The target is DNA primase from Roseobacteraceae, possibly a single domain of it.

Target sequence: MRYLIVTCLALLPGATLAANPDCEVMGGIVDKIVAERVEGTEMMAAMETVAADYTGDQERFVGTIPHLTDWVYNGLPEEHLTAEAGQAFATQCAAQ

Starting minibinder sequence: MTLEEQLQAQQEYFNRLMAAFAAEAKPLRKLRRRVMKKAADGTATDKELEELAKKIEEFNLNYELALILNKLTVKSIIAQNQ

Modelled complex:
């Protein structure tokens, strides 16, 4: 009942997400946020709108949405607000 | 802002963010020790174990996310100045 895989991970070093479905899910989150920013949605409203899609067994991604939203709104130059942003994220994520 | 100034600002932001993760990790390690001691004693509930696993998984996910986003942000800063 207490299998220990998650409890054996160190809480800080460079653990990896390489080649796992989390990278693709978060790439999809980026795509949704980019769509909101392109439409002119305010950052906080975009965050709330996107977060509403992450319920049930995807609720564990809700905590990532503020970080991804900040990155899309404040870390991406306007020329990079394209469908490629989610791919760029997923590619970098998988390369860890 | 110049390239050097943008990179320096991002590095300072990243350093503060990493310090915040390190500070958050400390109580989580203490919680893990307490819950695992209870598990060895047979007094941990399934709910306590599930909640610990969820907190650690969410922490690890958000920490790795911060590492990824810093790399992408640095790449973007460099590309803007070419």
């Amino acid at each position: 009942m207490r299998y220990l895989i998650v409890t054996c991970l160190a809480l800080l070093p460079g653990a990896t997400l390489a080649a796992n479905p989390d990278c693709e899910v978060m790439g999809g989150i980026v795509d949704k946020i980019v769509a909101e920013r392109v439409e002119g949605t305010e950052m906080m409203a975009a965050m709330e709108t996107v977060a509403a899609d992450y319920t049930g067994d995807q609720e564990r991604f809700v905590g990532t949405i503020p970080h991804l939203t900040d990155w899309v709104y404040n870390g991406l130059p306007e020329e990079h607000l394209t469908a490629e942003a989610g791919q760029a994220f997923a590619t970098q994520c998988a390369a860890q | 802002m110049t390239l050097e100034e943008q990179l320096q600002a991002q590095q300072e932001y990243f350093n503060r963010l990493m310090a915040a993760f390190a500070a958050e990790a400390k109580p989580l390690r203490k919680l893990r020790r307490r819950v695992m001691k209870k598990a060895a004693d047979g007094t941990a509930t399934d709910k306590e174990l599930e909640e610990l696993a969820k907190k650690i998984e969410e922490f690890n996910l958000n920490y790795e996310l911060a590492l990824i986003l810093n790399k992408l942000t640095v790449k973007s800063i460099i590309a803007q100045n070419q």

All structures and binding changes described here are computational predictions, not experimental observations.

Applied to the starting design, our first template, A22W with L72H is predicted to disfavor binding. In the binder's first helix, Trp22 rests against target Leu12 and Pro13, where alanine only grazes Leu12. In its second helix, His72 keeps the leucine's contacts with target Trp71 and Gln92 but loses Phe89, and binder Lys75 loses its hydrogen bond to Gln92. A polar ring may suit this aromatic patch poorly, though either replacement could be responsible. Neither is kept.

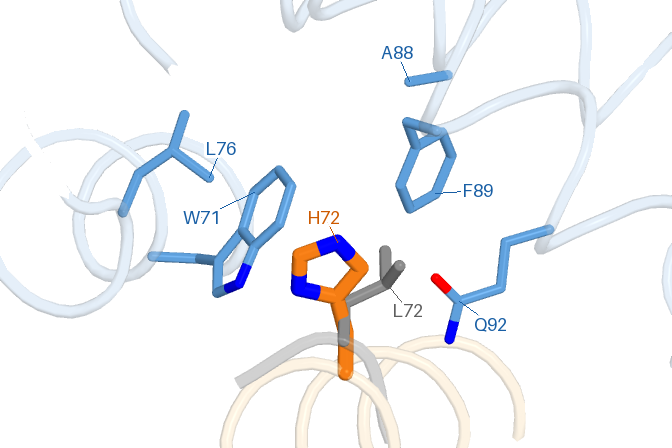
L72H near target Trp71, Phe89 and Gln92, with the old side chain gray, the new one orange and target residues blue. Only one of the repeated predictions is pictured each time, with dashes for its possible hydrogen bonds; some don't hold up in repeat predictions, and the text doesn't count them.

Within the binder, A25I with L72I sharply decreases predicted affinity. The contacts do not explain this: Ile72 still meets target Trp71, Phe89 and Gln92, while Ile25 adds target Leu11 to its contact with Leu12. Isoleucine branches close to the backbone and may fit awkwardly at either helical position. The template stands.

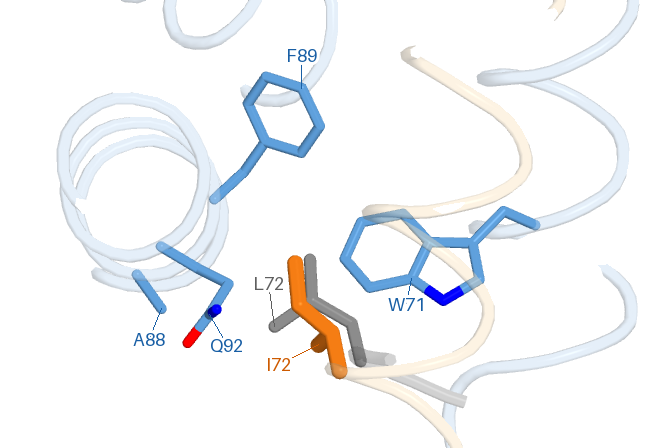
L72I beside target Trp71, Phe89 and Gln92.

Next comes N15D with E64Q, and the prediction is essentially no change in binding. Binder position 15 has no consistent partner in either form. At position 64, glutamine gives up a hydrogen bond to the backbone of target Thr16 and packing against Thr16 and Leu17, settling beside Ala15 instead. Neither replacement is kept.

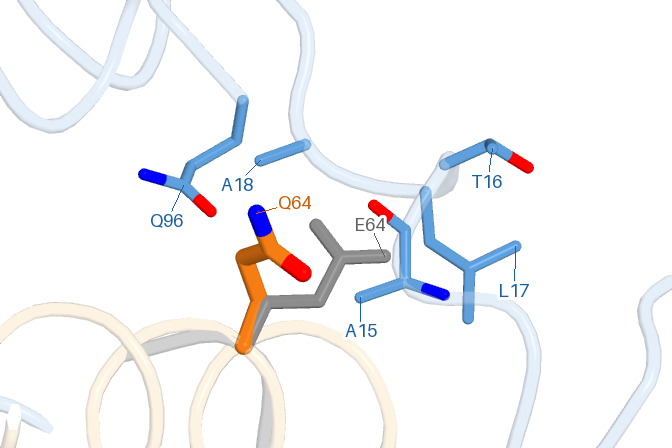
E64Q with target Ala15, Thr16 and Leu17.

Modeled on its own, E57D appears to enhance binding. Glu57, in the binder's second helix, lies against target Val6, whereas the shorter Asp57 forms a salt bridge with target Arg60. Binder Ile56 also picks up target Leu9. The charge is unchanged, so the benefit probably comes from where the carboxylate sits. This variant becomes the template.

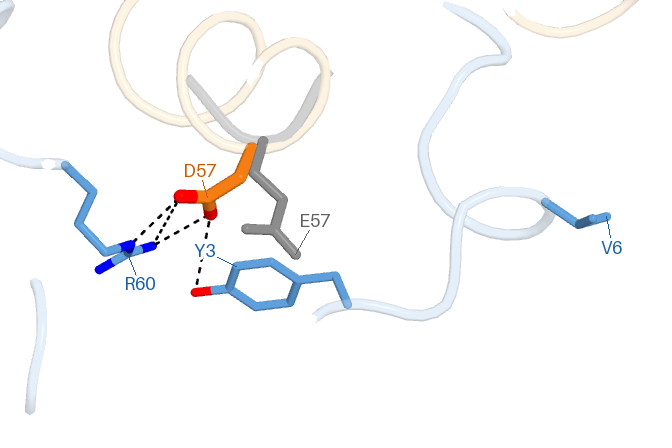
E57D with target Tyr3, Val6 and Arg60.

Predicted affinity for R29L with I68A is compromised. Binder Arg29 only brushes target Leu11, so there is little contact to lose there. Binder Ala68 still meets target Phe89, Gln92 and Cys93 but no longer reaches Gln96, which also loses its hydrogen bond from binder Lys71. I suspect alanine underfills this site, although the pairing leaves that open. Both replacements are dropped.

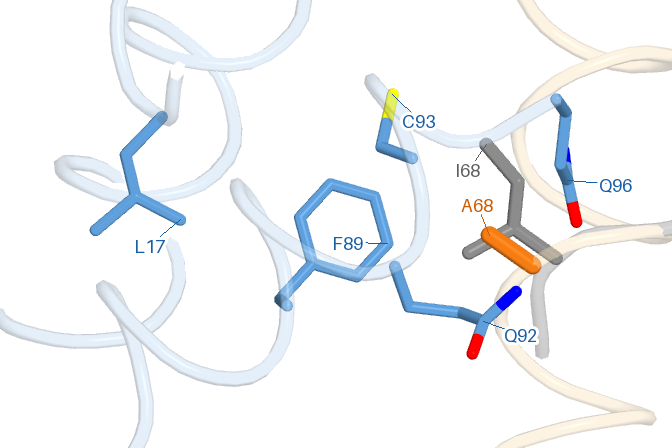
I68A among target Phe89, Gln92, Cys93 and Gln96.

Applied to the template, Y13K with E58V is predicted to favor binding. In the binder's first helix, Tyr13 has no stable partner, but Lys13 forms a salt bridge with target Asp70. In the second, Val58 lies against target Arg60, which the glutamate hardly reaches. Binder Leu17, Asn62 and Leu65 gain contacts with target His67, Gly63 and Met26 respectively, while binder Ile68 loses target Phe89 and binder Lys75 its bond to Gln92. Charge pairing and nonpolar packing could both contribute, and both replacements enter the template.

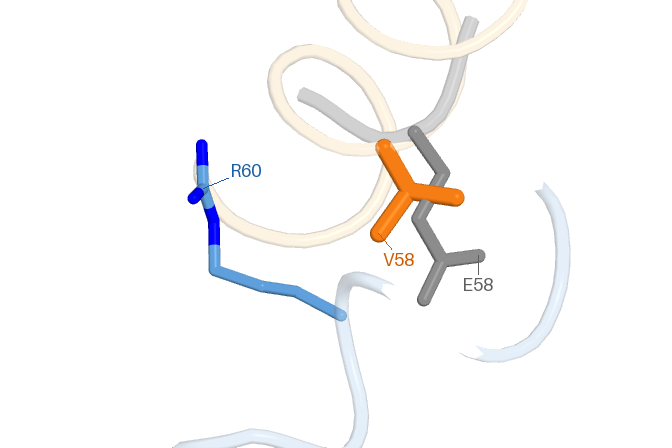
E58V next to target Arg60.

The A53M and E64A changes together do not appreciably alter predicted affinity. Binder Met53 reaches target Ile5 and Val6, where alanine has no lasting contact, and binder position 64 trades target Ala15 for Thr16 and Leu17. Extra packing near the target's N-terminus seems to buy little, and the template stays as it is.

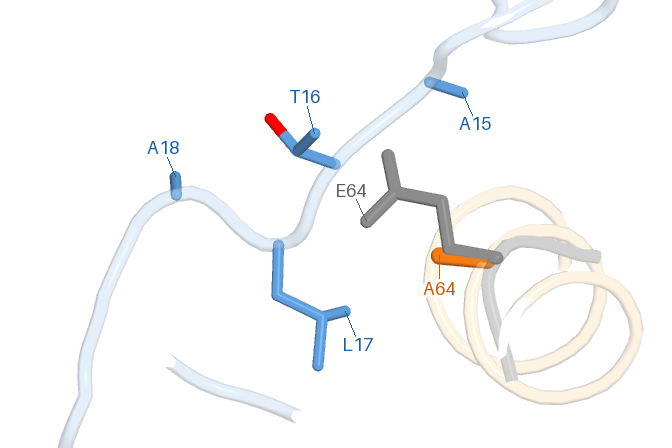
E64A alongside target Ala15, Thr16 and Leu17.

For R32M with I56M, the prediction is that binding stays about the same. Binder position 32 loses its hydrogen bond to the backbone of target Leu9, and position 56 lets go of target Leu11. The binder shifts, with its Ala25 leaving target Leu12 and its Phe59 leaving both Leu11 and Leu12. Shedding all this at no clear cost suggests that this target loop contributes little. Neither replacement is retained.

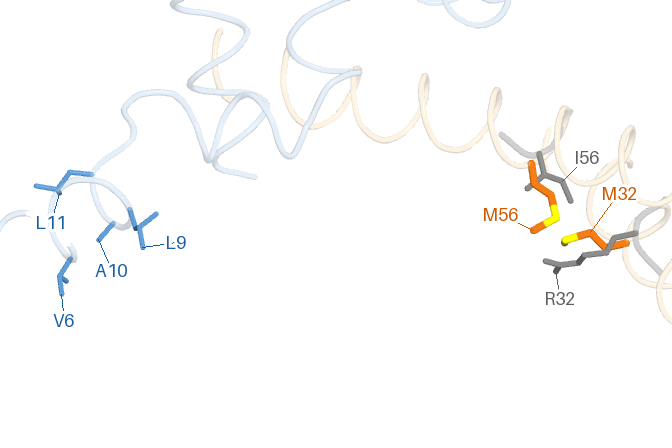
R32M and I56M near target Val6, Leu9 and Leu11.

When D46L and L52W are modeled, they appear to leave binding unaffected. Binder Asp46 only skims target Tyr3, Leu46 has no regular partner, and position 52 holds no lasting contact with either side chain. The binder repositions, and its Ile56, Phe59 and Tyr63 lose contacts with target Leu11 or Leu12, again without evident penalty. The template is unchanged.

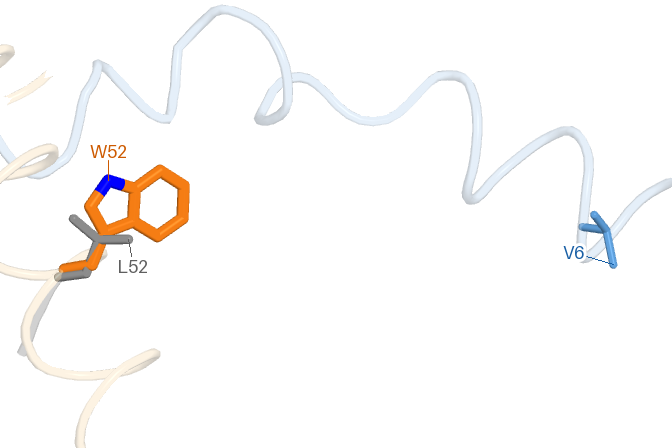
L52W shown with target Val6.

Predicted affinity for R32L alone is unaltered. Leucine cannot supply the side-chain hydrogen bond that binder Arg32 donates to the backbone of target Leu9, and the binder moves, giving up packing against target Leu11 and Leu12. As a single replacement, this is cleaner evidence that the bond is dispensable. Arg32 stays in the template.

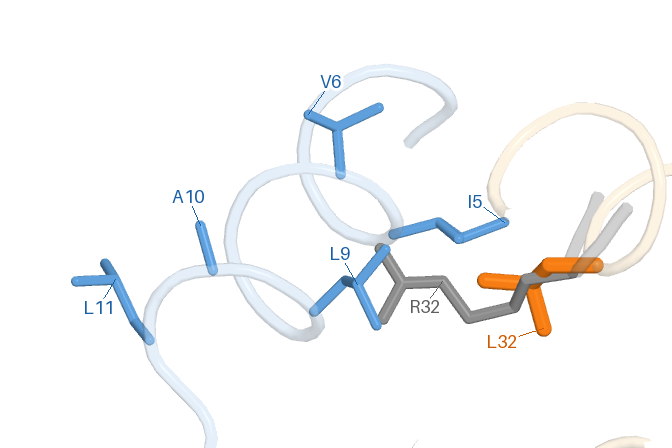
R32L near target Leu9, Ala10 and Leu11.

On this template, L49I with N62V is computed to be binding-neutral. Binder position 49 loses its contact with target Tyr3. Binder Asn62 touches target Gly63 and hydrogen-bonds to the backbone of Thr64; valine forfeits the bond but lies across Gly63, Thr64 and His67. Added packing may offset the lost polar interaction. Neither replacement goes forward.

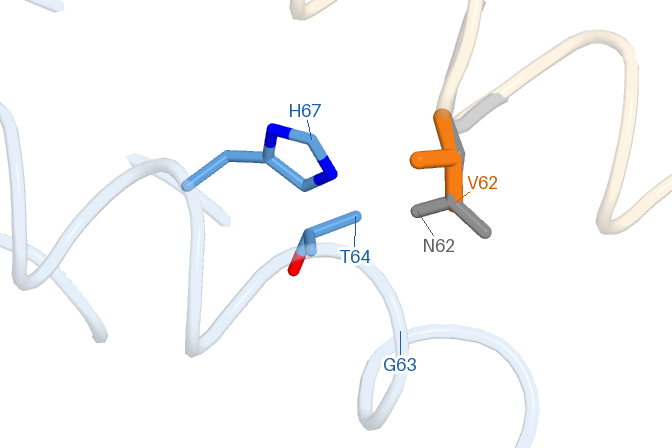
N62V beside target Gly63, Thr64 and His67.

Within the binder, Y63F with E64Q makes no real difference to predicted affinity. Phe63 rests on target Leu12 just as tyrosine does, so the hydroxyl looks unnecessary. Gln64 hydrogen-bonds to the backbone of target Ala15 and extends its packing to Thr16 and Leu17, yet these added loop contacts bring no net gain. The template stands.

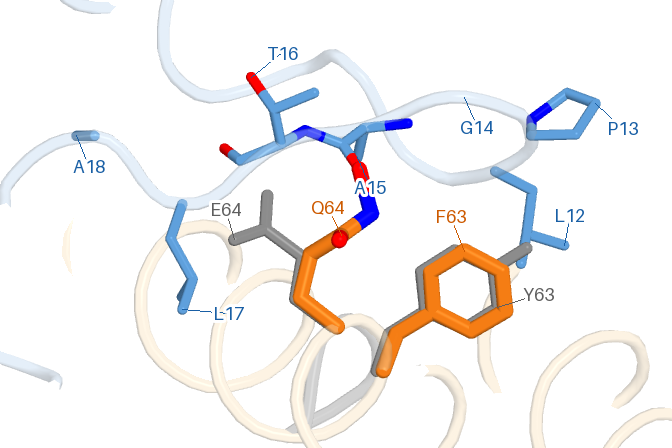
Y63F and E64Q along target Leu12 through Ala18.

With L65S and I68E, the prediction is greatly reduced binding. Binder Leu65 sits among target Met26, Thr64, Leu68 and Phe89, a largely hydrophobic pocket that the small, polar serine hardly engages. Binder Glu68 hydrogen-bonds to target Gln92 and Gln96 but brings a charge to the pocket's edge. Elsewhere, binder Asp46 pairs with target Arg2, and binder Lys75 bonds to Gln92. These polar gains apparently cannot repay the lost hydrophobic burial, though the damage cannot be assigned to one replacement. Both are discarded.

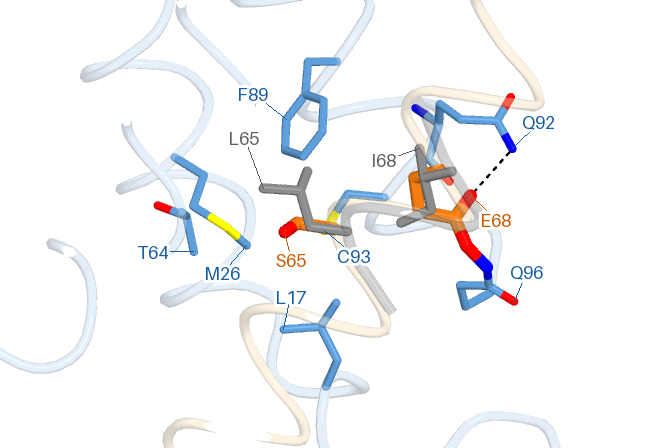
L65S and I68E among target Met26, Thr64, Phe89, Gln92 and Gln96.

Modeled together, R29Q and E64L appear to impair binding. Binder position 29 keeps its contact with target Leu11, and Leu64 adds target Gln96 to Ala15. Binder Ile68 and Lys71 gain packing around target Gln92, but binder Leu17 leaves target His67, and binder Asn62 loses both target Gly63 and its bond to Thr64. The cost may lie in that loosened grip on the target helix, away from either replacement. Neither is kept.

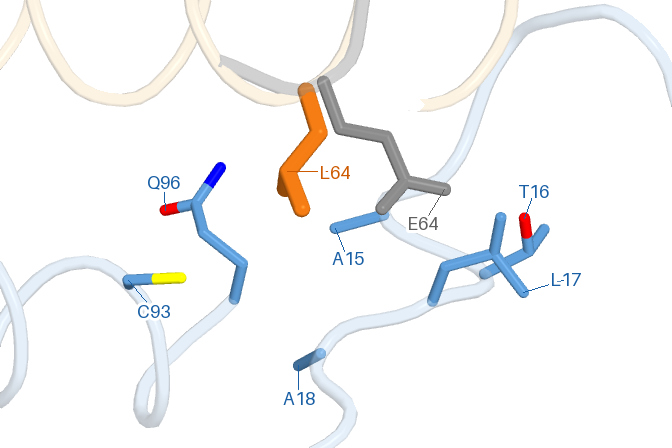
E64L with target Ala15, Leu17 and Gln96.

Expected affinity for L17T with L65V is about unchanged. Binder Thr17 gives up the leucine's contact with target His67, while Val65 still reaches target Met26, Thr64, Leu68 and Phe89. Nearby, binder Ile68 gains target Phe89 and Gln92. The pocket seems to accept a smaller side chain that remains hydrophobic, but the template keeps both leucines.

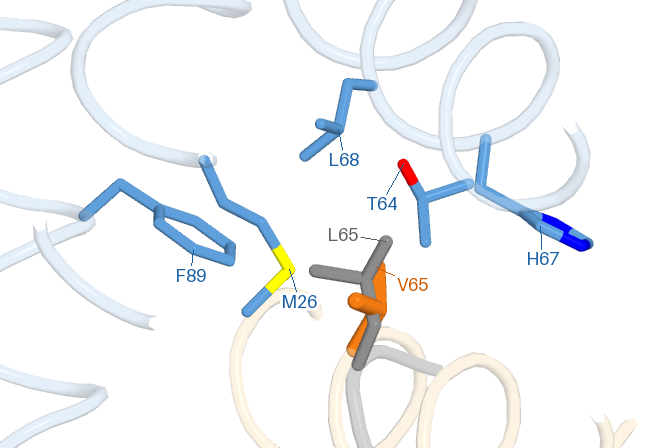
L65V among target Met26, Thr64, Leu68 and Phe89.

Applied to the template, L52H is predicted to be binding-neutral. Position 52, in the binder's second helix, finds no consistent partner as leucine or histidine. The binder settles differently, its Ala25 leaving target Leu12 and its Ile56 and Phe59 leaving target Leu11. As with tryptophan here, those loop contacts seem cheap to lose. The template keeps Leu52.

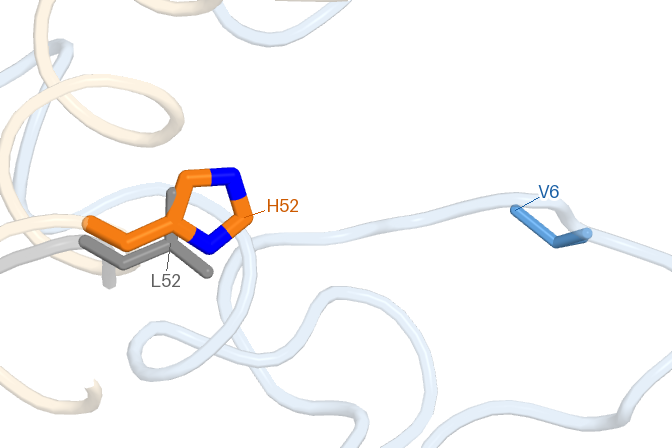
L52H shown with target Val6.

Within the binder, E64Q with I68L increases predicted affinity for the target. Binder position 64 moves from target Ala15 to Leu17, and binder Leu68 reaches target Phe89 while keeping Cys93 and Gln96. Binder Phe21 gains target His67, as binder Ala25, Phe59 and Tyr63 release target Leu12. E64Q appears in two earlier neutral pairs, which hints that leucine's shape is what helps, but no variant isolates it. Both replacements are carried forward.

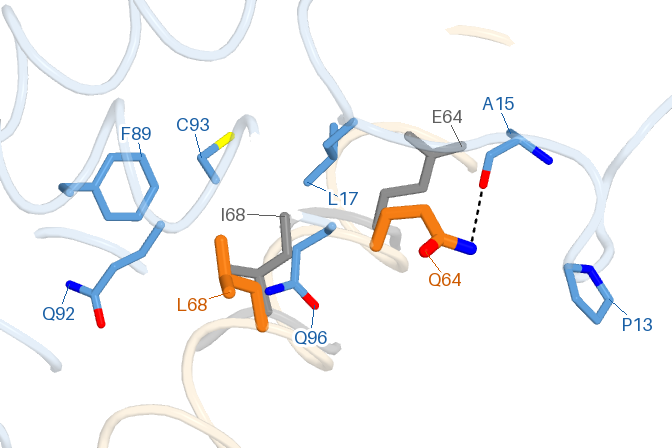
E64Q and I68L among target Ala15, Leu17, Phe89, Cys93 and Gln96.

This last variant is the best of the series. It carries Y13K, E57D, E58V, E64Q and I68L, is predicted to bind far better than the starting design, and has a confidently modeled interface.

Final minibinder sequence: MTLEEQLQAQQEKFNRLMAAFAAEAKPLRKLRRRVMKKAADGTATDKELEELAKKIDVFNLNYQLALLLNKLTVKSIIAQNQ

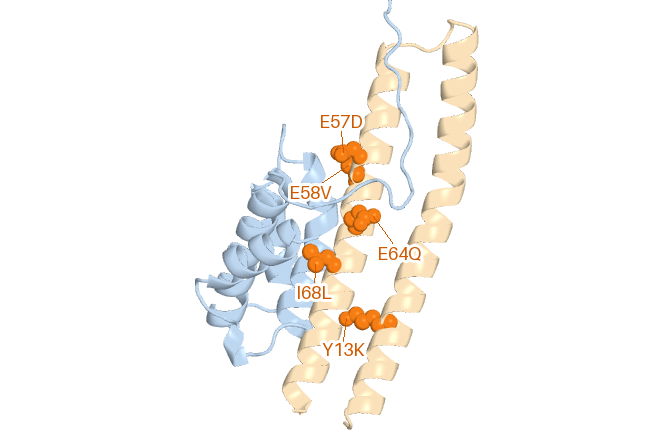
The whole final complex, with the target pale blue, the binder pale orange and the side chains that differ from the start as orange spheres.

The predictions favor a binder whose second helix lays a hydrophobic stripe against the target's helices. Leucines at binder positions 61, 65, 68, 69 and 72 form that stripe, covering target Met26, Phe61, Thr64, Leu68, Trp71, Phe89 and Cys93, though 61 and 69 are never varied. Position 65 seems to take leucine or valine, and 68 and 72 do best in variants with leucine. Serine at 65, alanine or glutamate at 68, and histidine or isoleucine at 72 are best avoided, with the caveat that each is tested alongside another replacement.

Around that stripe, the predictions favor complementary charges: binder Asp57 against target Arg60, with nonpolar Val58 beside it, and binder Lys13 against target Asp70. Only the aspartate's benefit is isolated. Binder position 64 appears to tolerate glutamate, glutamine or alanine, while leucine there is suspect. Contacts with the target's N-terminal stretch, through Leu12, often come and go with little change in predicted affinity, so they are not worth pursuing at the expense of the hydrophobic stripe or the salt bridges.